Reshaping a minibinder against a TolB N-terminal domain-containing protein

A tryptophan, the only one in the binding site, sat beside an isoleucine on a largely helical surface studded with aspartates. That surface belonged to the target, a TolB N-terminal domain-containing protein from the Bacteroidota/Chlorobiota group. All structures and binding effects described here came from computation, not experiment.

Target sequence: MKYRIWAIVIFYFFTQFAYSQIRVAVIPFQNIDGNMDLNIWSYTLQDTIAKALQEQDIEEKHFRIIPQDSIDLIVAESNLDPNNPQYASDMWETIKLLNAERIITGNFDTKANRILLNVYIYDIKTKLYDPVNCAKDIFKTQEKLLESIPFIVKKLLPALKK

Starting minibinder, 72 residues: MDEERRERFERLFRRFRGRRARFFELLLYLFERAEREGEGSEAGETLRLFEEFAKEAFPEEYRAFAEILRER

The binder presented its second and third helices to the target. Its Phe23, Leu26, Leu30 and Phe50 gathered around target Ile40, its Leu49 and Phe50 met Trp41, and its Arg17, Arg19 and Arg33 paired with aspartates. Each variant was built on the best design so far, called the template.

Judged against the starting template, R33L conferred greatly diminished predicted binding. Binder Arg33, on the second helix, had formed a salt bridge with target Asp37, and with leucine the binder could not be placed reliably. Leucine offered a carboxylate neither charge nor hydrogen bonds, so the replacement probably removed an anchor.

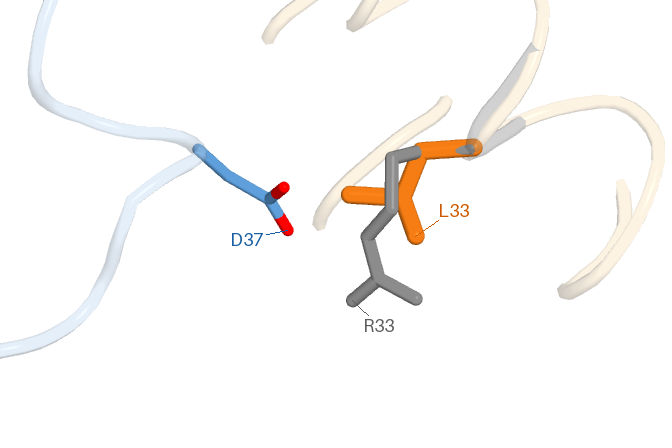
R33L overlaid on the template's pose near target Asp37, with the old side chain gray, the new one orange and target residues blue. Here and below, any dashes link polar atoms that lie close in one sampled model; the text counts only contacts that most of the models share.

The E42Q variant was predicted to associate far more readily and became the template. On the binder's third helix, Gln42 kept the glutamate's hydrogen bond to target Asn35 and added packing against Leu38, although binder Arg19 lost a backbone hydrogen bond to target Asp72. The amide plausibly helped by preserving hydrogen bonding while removing a negative charge near an acidic surface.

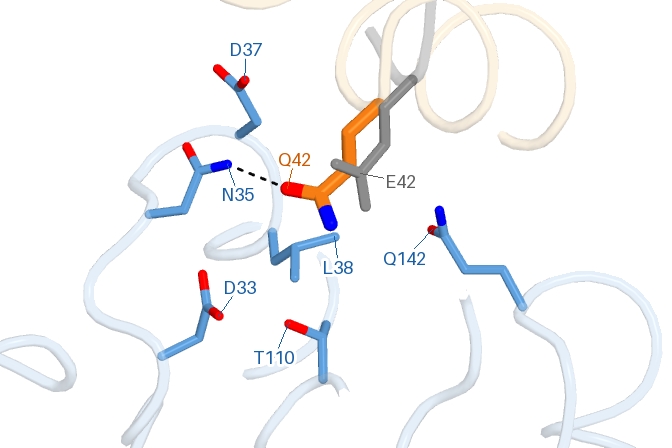
E42Q among target Asn35, Asp37, Leu38 and Gln142.

Engineered into this template, L30H sharply loosened modelled binding. Binder Leu30, on the second helix, had rested against target Asp37 and Ile40, whereas the variant found no dependable binding position. A rigid, polar ring may have fitted poorly against the isoleucine.

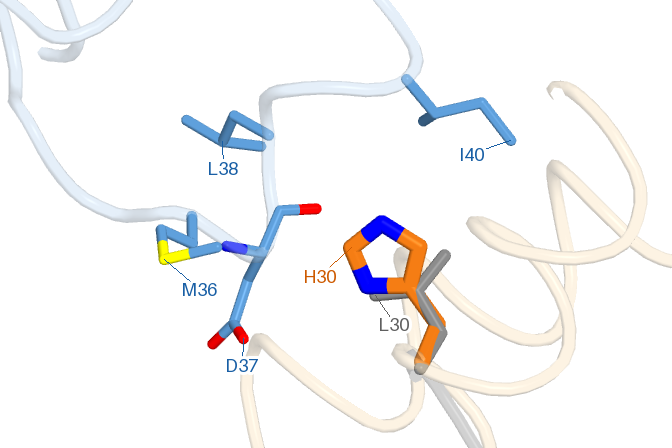
L30H overlaid on the template's pose beside target Asp37 and Ile40.

With R22Y, the binder was expected to bind more weakly than the template. Its second-helix Arg22 had lain against target Tyr43 while forming a salt bridge with Asp72. Tyrosine retained only the packing, suggesting that the charge had been useful.

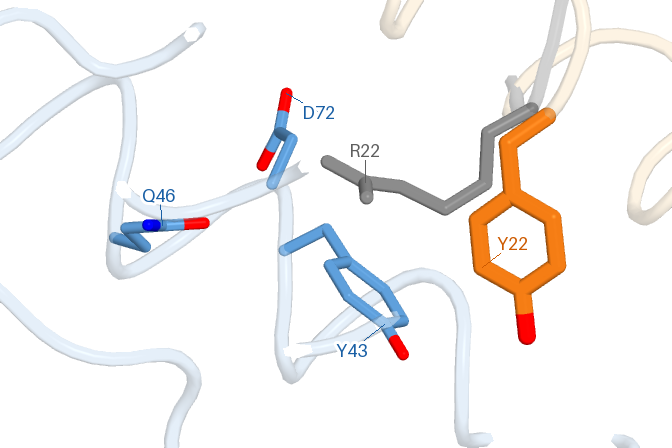
R22Y with target Tyr43, Gln46 and Asp72.

Compared with the template, L30M and F50R together gave much poorer predicted binding. Binder Leu30 and the third-helix Phe50 had both touched target Ile40, with Phe50 also covering Trp41 and Thr44. No trustworthy arrangement emerged for the variant. Burying arginine's charge could have been costly, but neither replacement was tested alone.

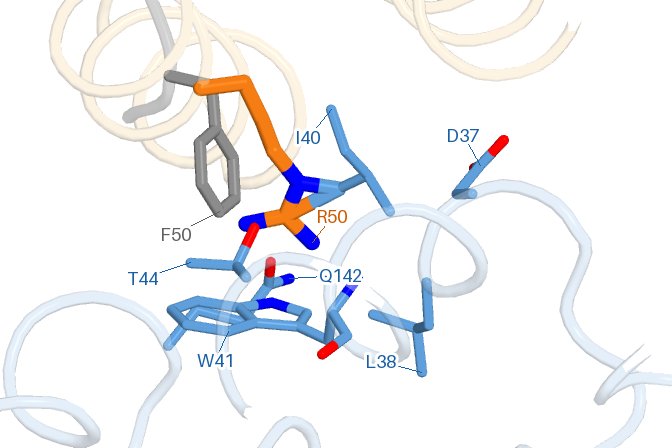
F50R near target Ile40, Trp41 and Thr44.

The R19L variant was computed to associate far less readily than the template. Binder Arg19, early in the second helix, had formed a salt bridge with target Asp47 and touched Gln68 and Asp72. Leucine settled against Tyr43 and Asp47, and packing on target Asp37 and Leu38 lapsed elsewhere. Nonpolar contact apparently could not substitute for charge pairing in this acidic patch.

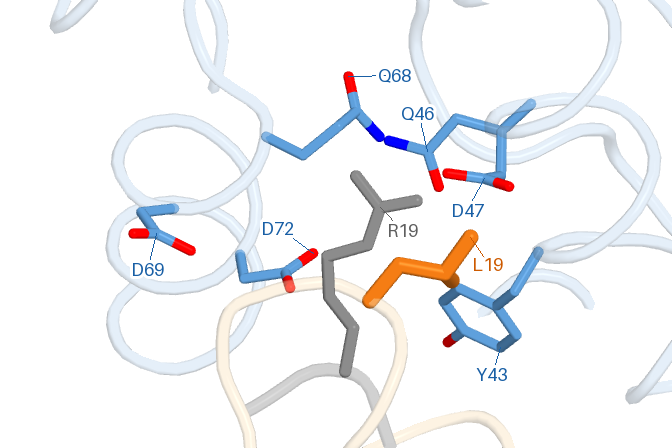
R19L among target Tyr43, Asp47, Gln68 and Asp72.

Introduced into the template, Y29V loosened predicted binding. Binder Tyr29, on the second helix, had covered target Met36 and Asp37, while valine only grazed Met36. The shorter side chain probably lacked the reach, and a new backbone hydrogen bond between binder Ala43 and target Asp37 did not compensate.

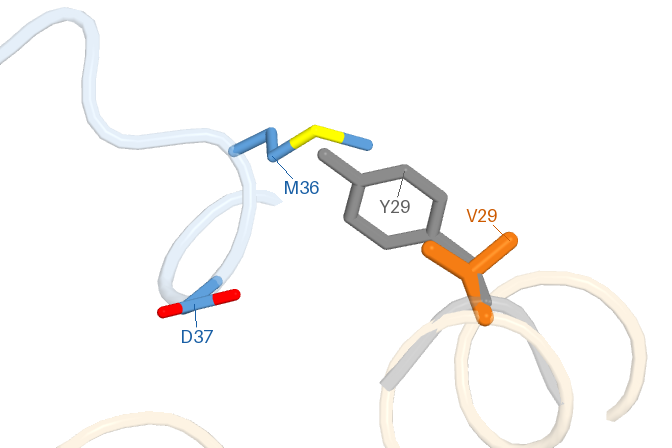
Y29V beside target Met36 and Asp37.

A variant carrying L26N and F58Y was predicted to bind more strongly, and both replacements entered the template. On the binder's second helix, Asn26 kept leucine's contacts with target Asn39 and Ile40 but not Tyr43. In a binder loop, Phe58 had made no lasting contact, whereas Tyr58 hydrogen-bonded to target Asp47. Among other shifts, binder Leu27 reached target Ile40 and binder Arg22 lost its salt bridge. The added hydroxyl offered a plausible explanation, but the effects of the two replacements could not be separated.

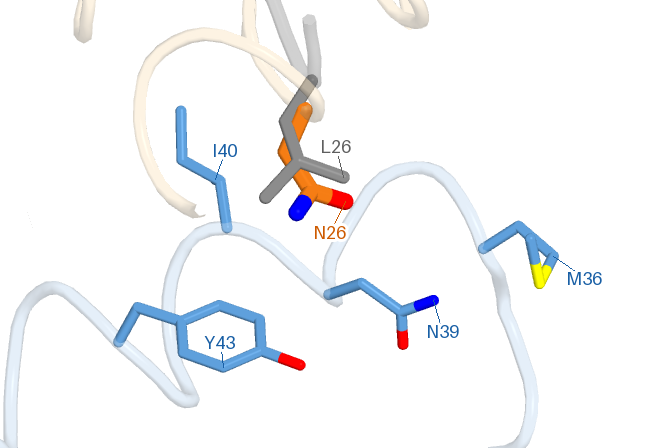
L26N with target Asn39, Ile40 and Tyr43.

Judged against the updated template, L30S greatly diminished computed binding. With serine replacing the leucine that had met target Asp37 and Ile40, the binder could not be positioned with confidence. A small polar residue had now fared as poorly as a larger one, pointing to a need for nonpolar bulk.

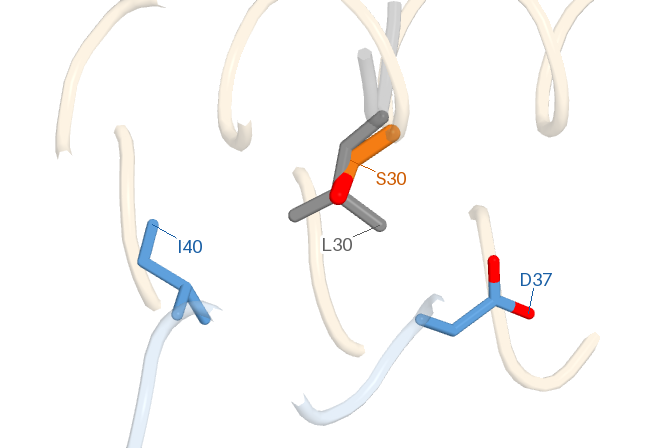
L30S beside target Asp37 and Ile40.

The R17D variant was expected to associate less readily than the template. Arg17, in a binder loop, had formed a salt bridge with target Asp69, while aspartate instead leaned on Gln68. Reversing the charge likely turned attraction into repulsion, outweighing new contacts from binder Arg19 to target Gln46 and Gln68.

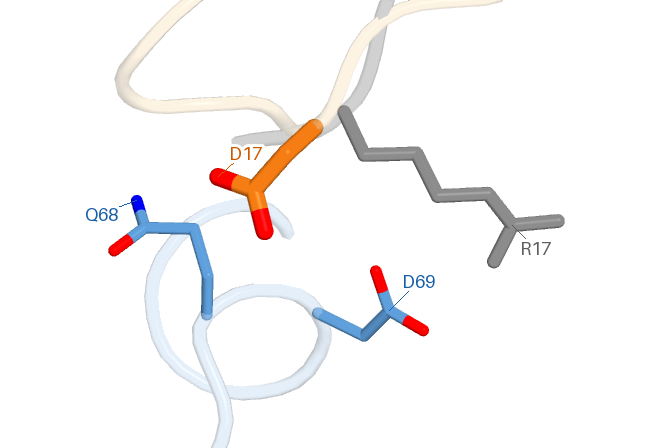
R17D near target Gln68 and Asp69.

Engineered into the template, F50N tightened predicted binding and was carried forward. Binder Asn50 still nestled against target Ile40 and Trp41, and it hydrogen-bonded to Thr44, which phenylalanine had merely touched. The amide seemed to suit this partly polar spot by giving the threonine a partner. Binder Arg19 also gained contacts with target Gln46, Ile71 and Asp72, so some benefit may have been indirect.

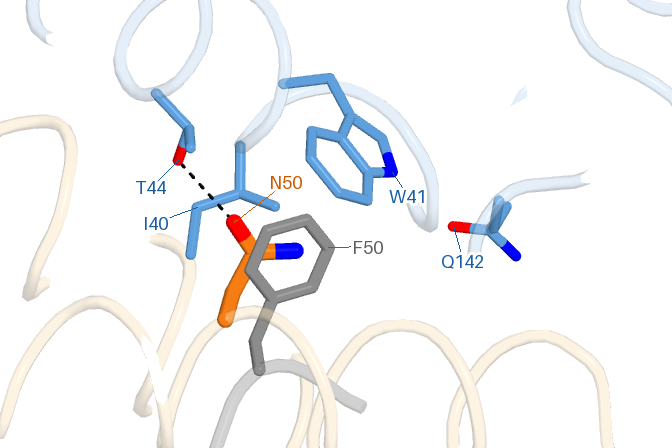
F50N with target Ile40, Trp41 and Thr44.

With F53H, the binder was modelled as binding about as strongly as the template, which stayed unchanged. On the third helix, His53 kept phenylalanine's packing against target Thr44 and Asp47 and added a hydrogen bond to Asp47. Hydrogen bonds elsewhere came and went. Either ring apparently served, perhaps because the new bond only repaid the cost of taking polar groups out of water.

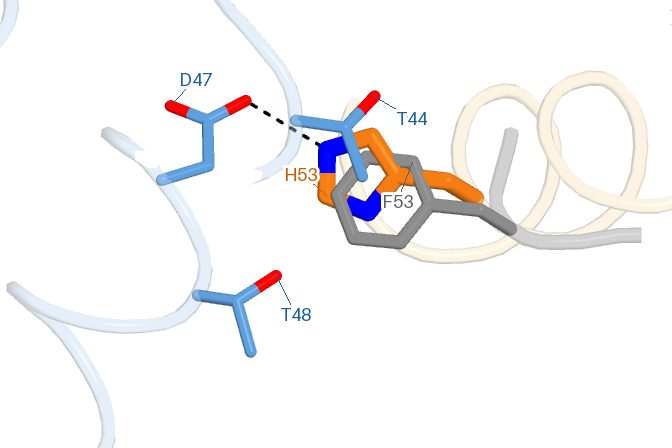
F53H beside target Thr44, Asp47 and Thr48.

Relative to the template, Y29L with N50Y conferred far weaker predicted binding. Binder Tyr29 had by then been hydrogen-bonding to target Asp37, and Asn50 to Thr44, but the variant yielded no reliable complex. Lost reach at position 29 or crowding at position 50 could each have contributed.

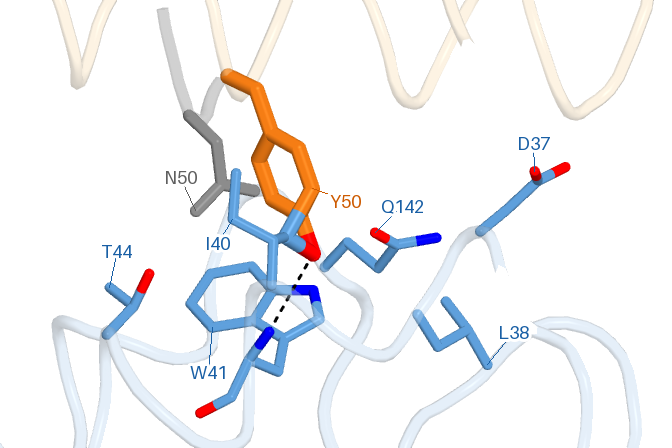
N50Y among target Ile40, Trp41 and Thr44.

The Y29F variant was predicted to associate about as readily as the template and was not adopted. Binder Phe29 stayed against target Met36 but gave up tyrosine's packing and hydrogen bond with Asp37, which binder Arg33 and Gln42 now pressed against. Alongside the valine result, this suggested that the ring mattered more than its hydroxyl.

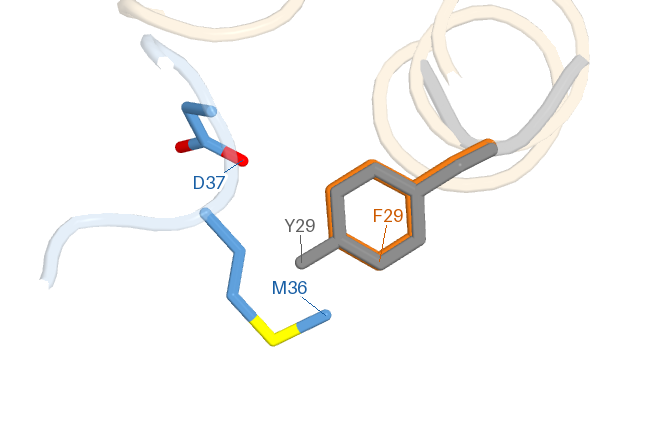
Y29F beside target Met36 and Asp37.

Placed in the template, L49Q roughly preserved computed binding, and leucine was retained. On the binder's third helix, both side chains lay against target Trp41, Gln142 and Glu143. This partly polar neighborhood seemed to accept either chemistry as long as the packing survived.

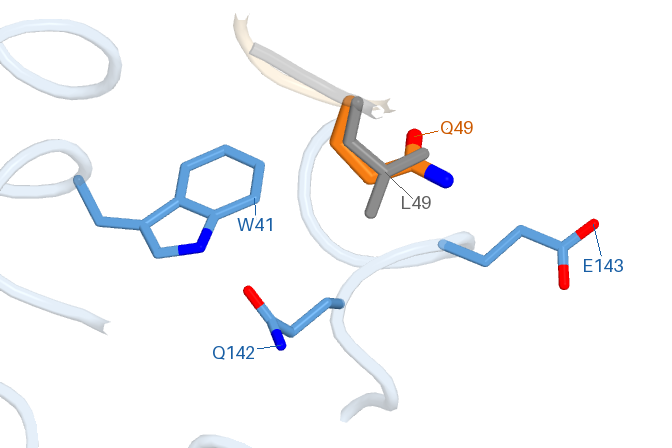
L49Q with target Trp41, Gln142 and Glu143.

A variant combining E45R and N50M was expected to bind far more weakly than the template. Binder Glu45, on the third helix, had sat near the similarly charged target Glu143, yet arginine found no stable partner there. Met50 kept the packing on target Ile40 and Trp41 without the hydrogen bond to Thr44, and binder Arg20 lost a salt bridge to target Asp69. These polar losses may have mattered, though neither replacement could be blamed alone.

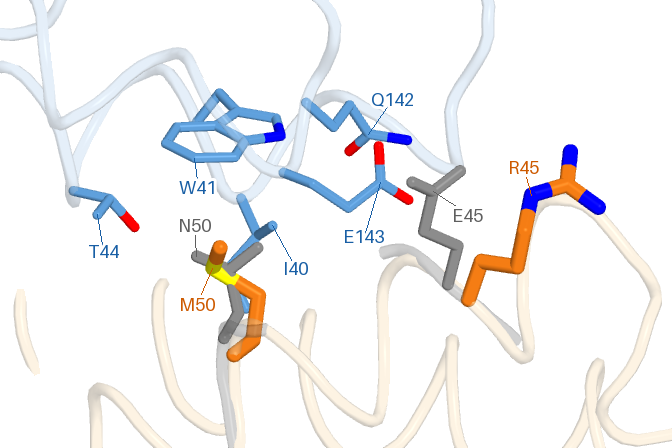
N50M and E45R with target Ile40, Trp41, Thr44 and Glu143.

Judged against the template, L30E with R33Y greatly diminished predicted binding. Binder Leu30 and Arg33 had both engaged target Asp37, but the variant docked differently. Its Glu30 formed a salt bridge with target Arg23 and a hydrogen bond with Asn99, against which its Tyr33 rested. Adding an acid and removing a base beside Asp37 probably made the original arrangement unfavorable.

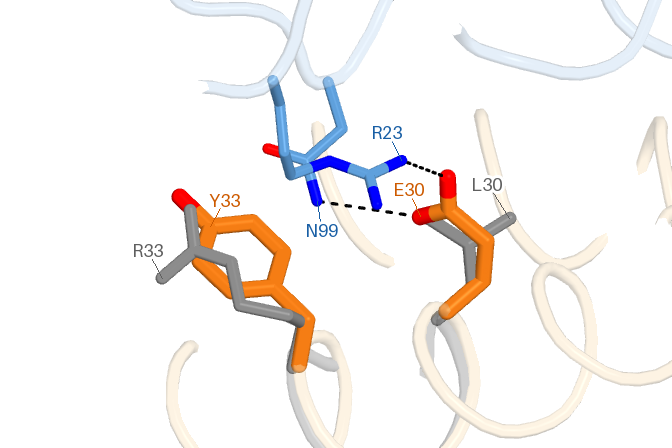
L30E and R33Y near target Arg23 and Asn99, with the template overlaid on the variant's pose.

The best design overall carried L26N, E42Q, F50N and F58Y. It was predicted to bind far better than the starting minibinder, with a confidently modelled interface.

Final sequence: MDEERRERFERLFRRFRGRRARFFENLLYLFERAEREGEGSQAGETLRLNEEFAKEAYPEEYRAFAEILRER

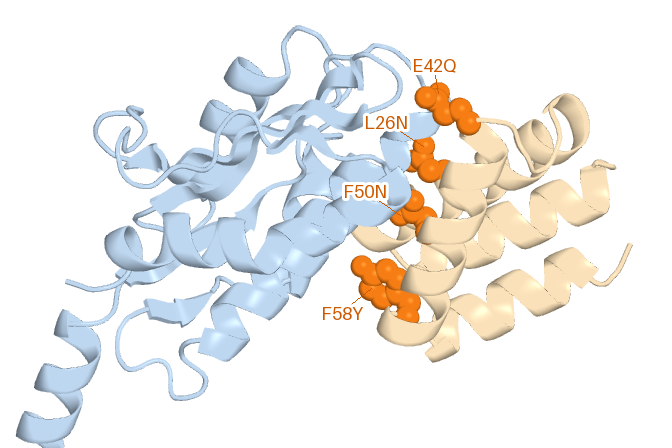
The final complex, with the target pale blue, the binder pale orange and the side chains from L26N, E42Q, F50N and F58Y as orange spheres.

The predictions favored a binder that met this target's aspartates with positive charge, above all Arg33 at target Asp37 and Arg19 at Asp47 and Asp72. Arginine was also preferred at binder positions 17 and 22, although in the final complex it was Arg20 that paired with target Asp69. Around target Ile40, they favored nonpolar Leu30, accompanied by Phe23 and Leu27, and over target Met36 an aromatic ring at position 29.

Neutral amides were favored at binder position 42, facing target Asn35, and position 50, facing Thr44, while Asn26 and Tyr58 were supported only as a pair. Positions 49 and 53 tolerated polar side chains that kept their packing. The predictions argued against removing or reversing the tested arginine charges, making position 30 polar, or shrinking position 29. Arginine, tyrosine and methionine at position 50 also warranted caution, though each had appeared only alongside another replacement.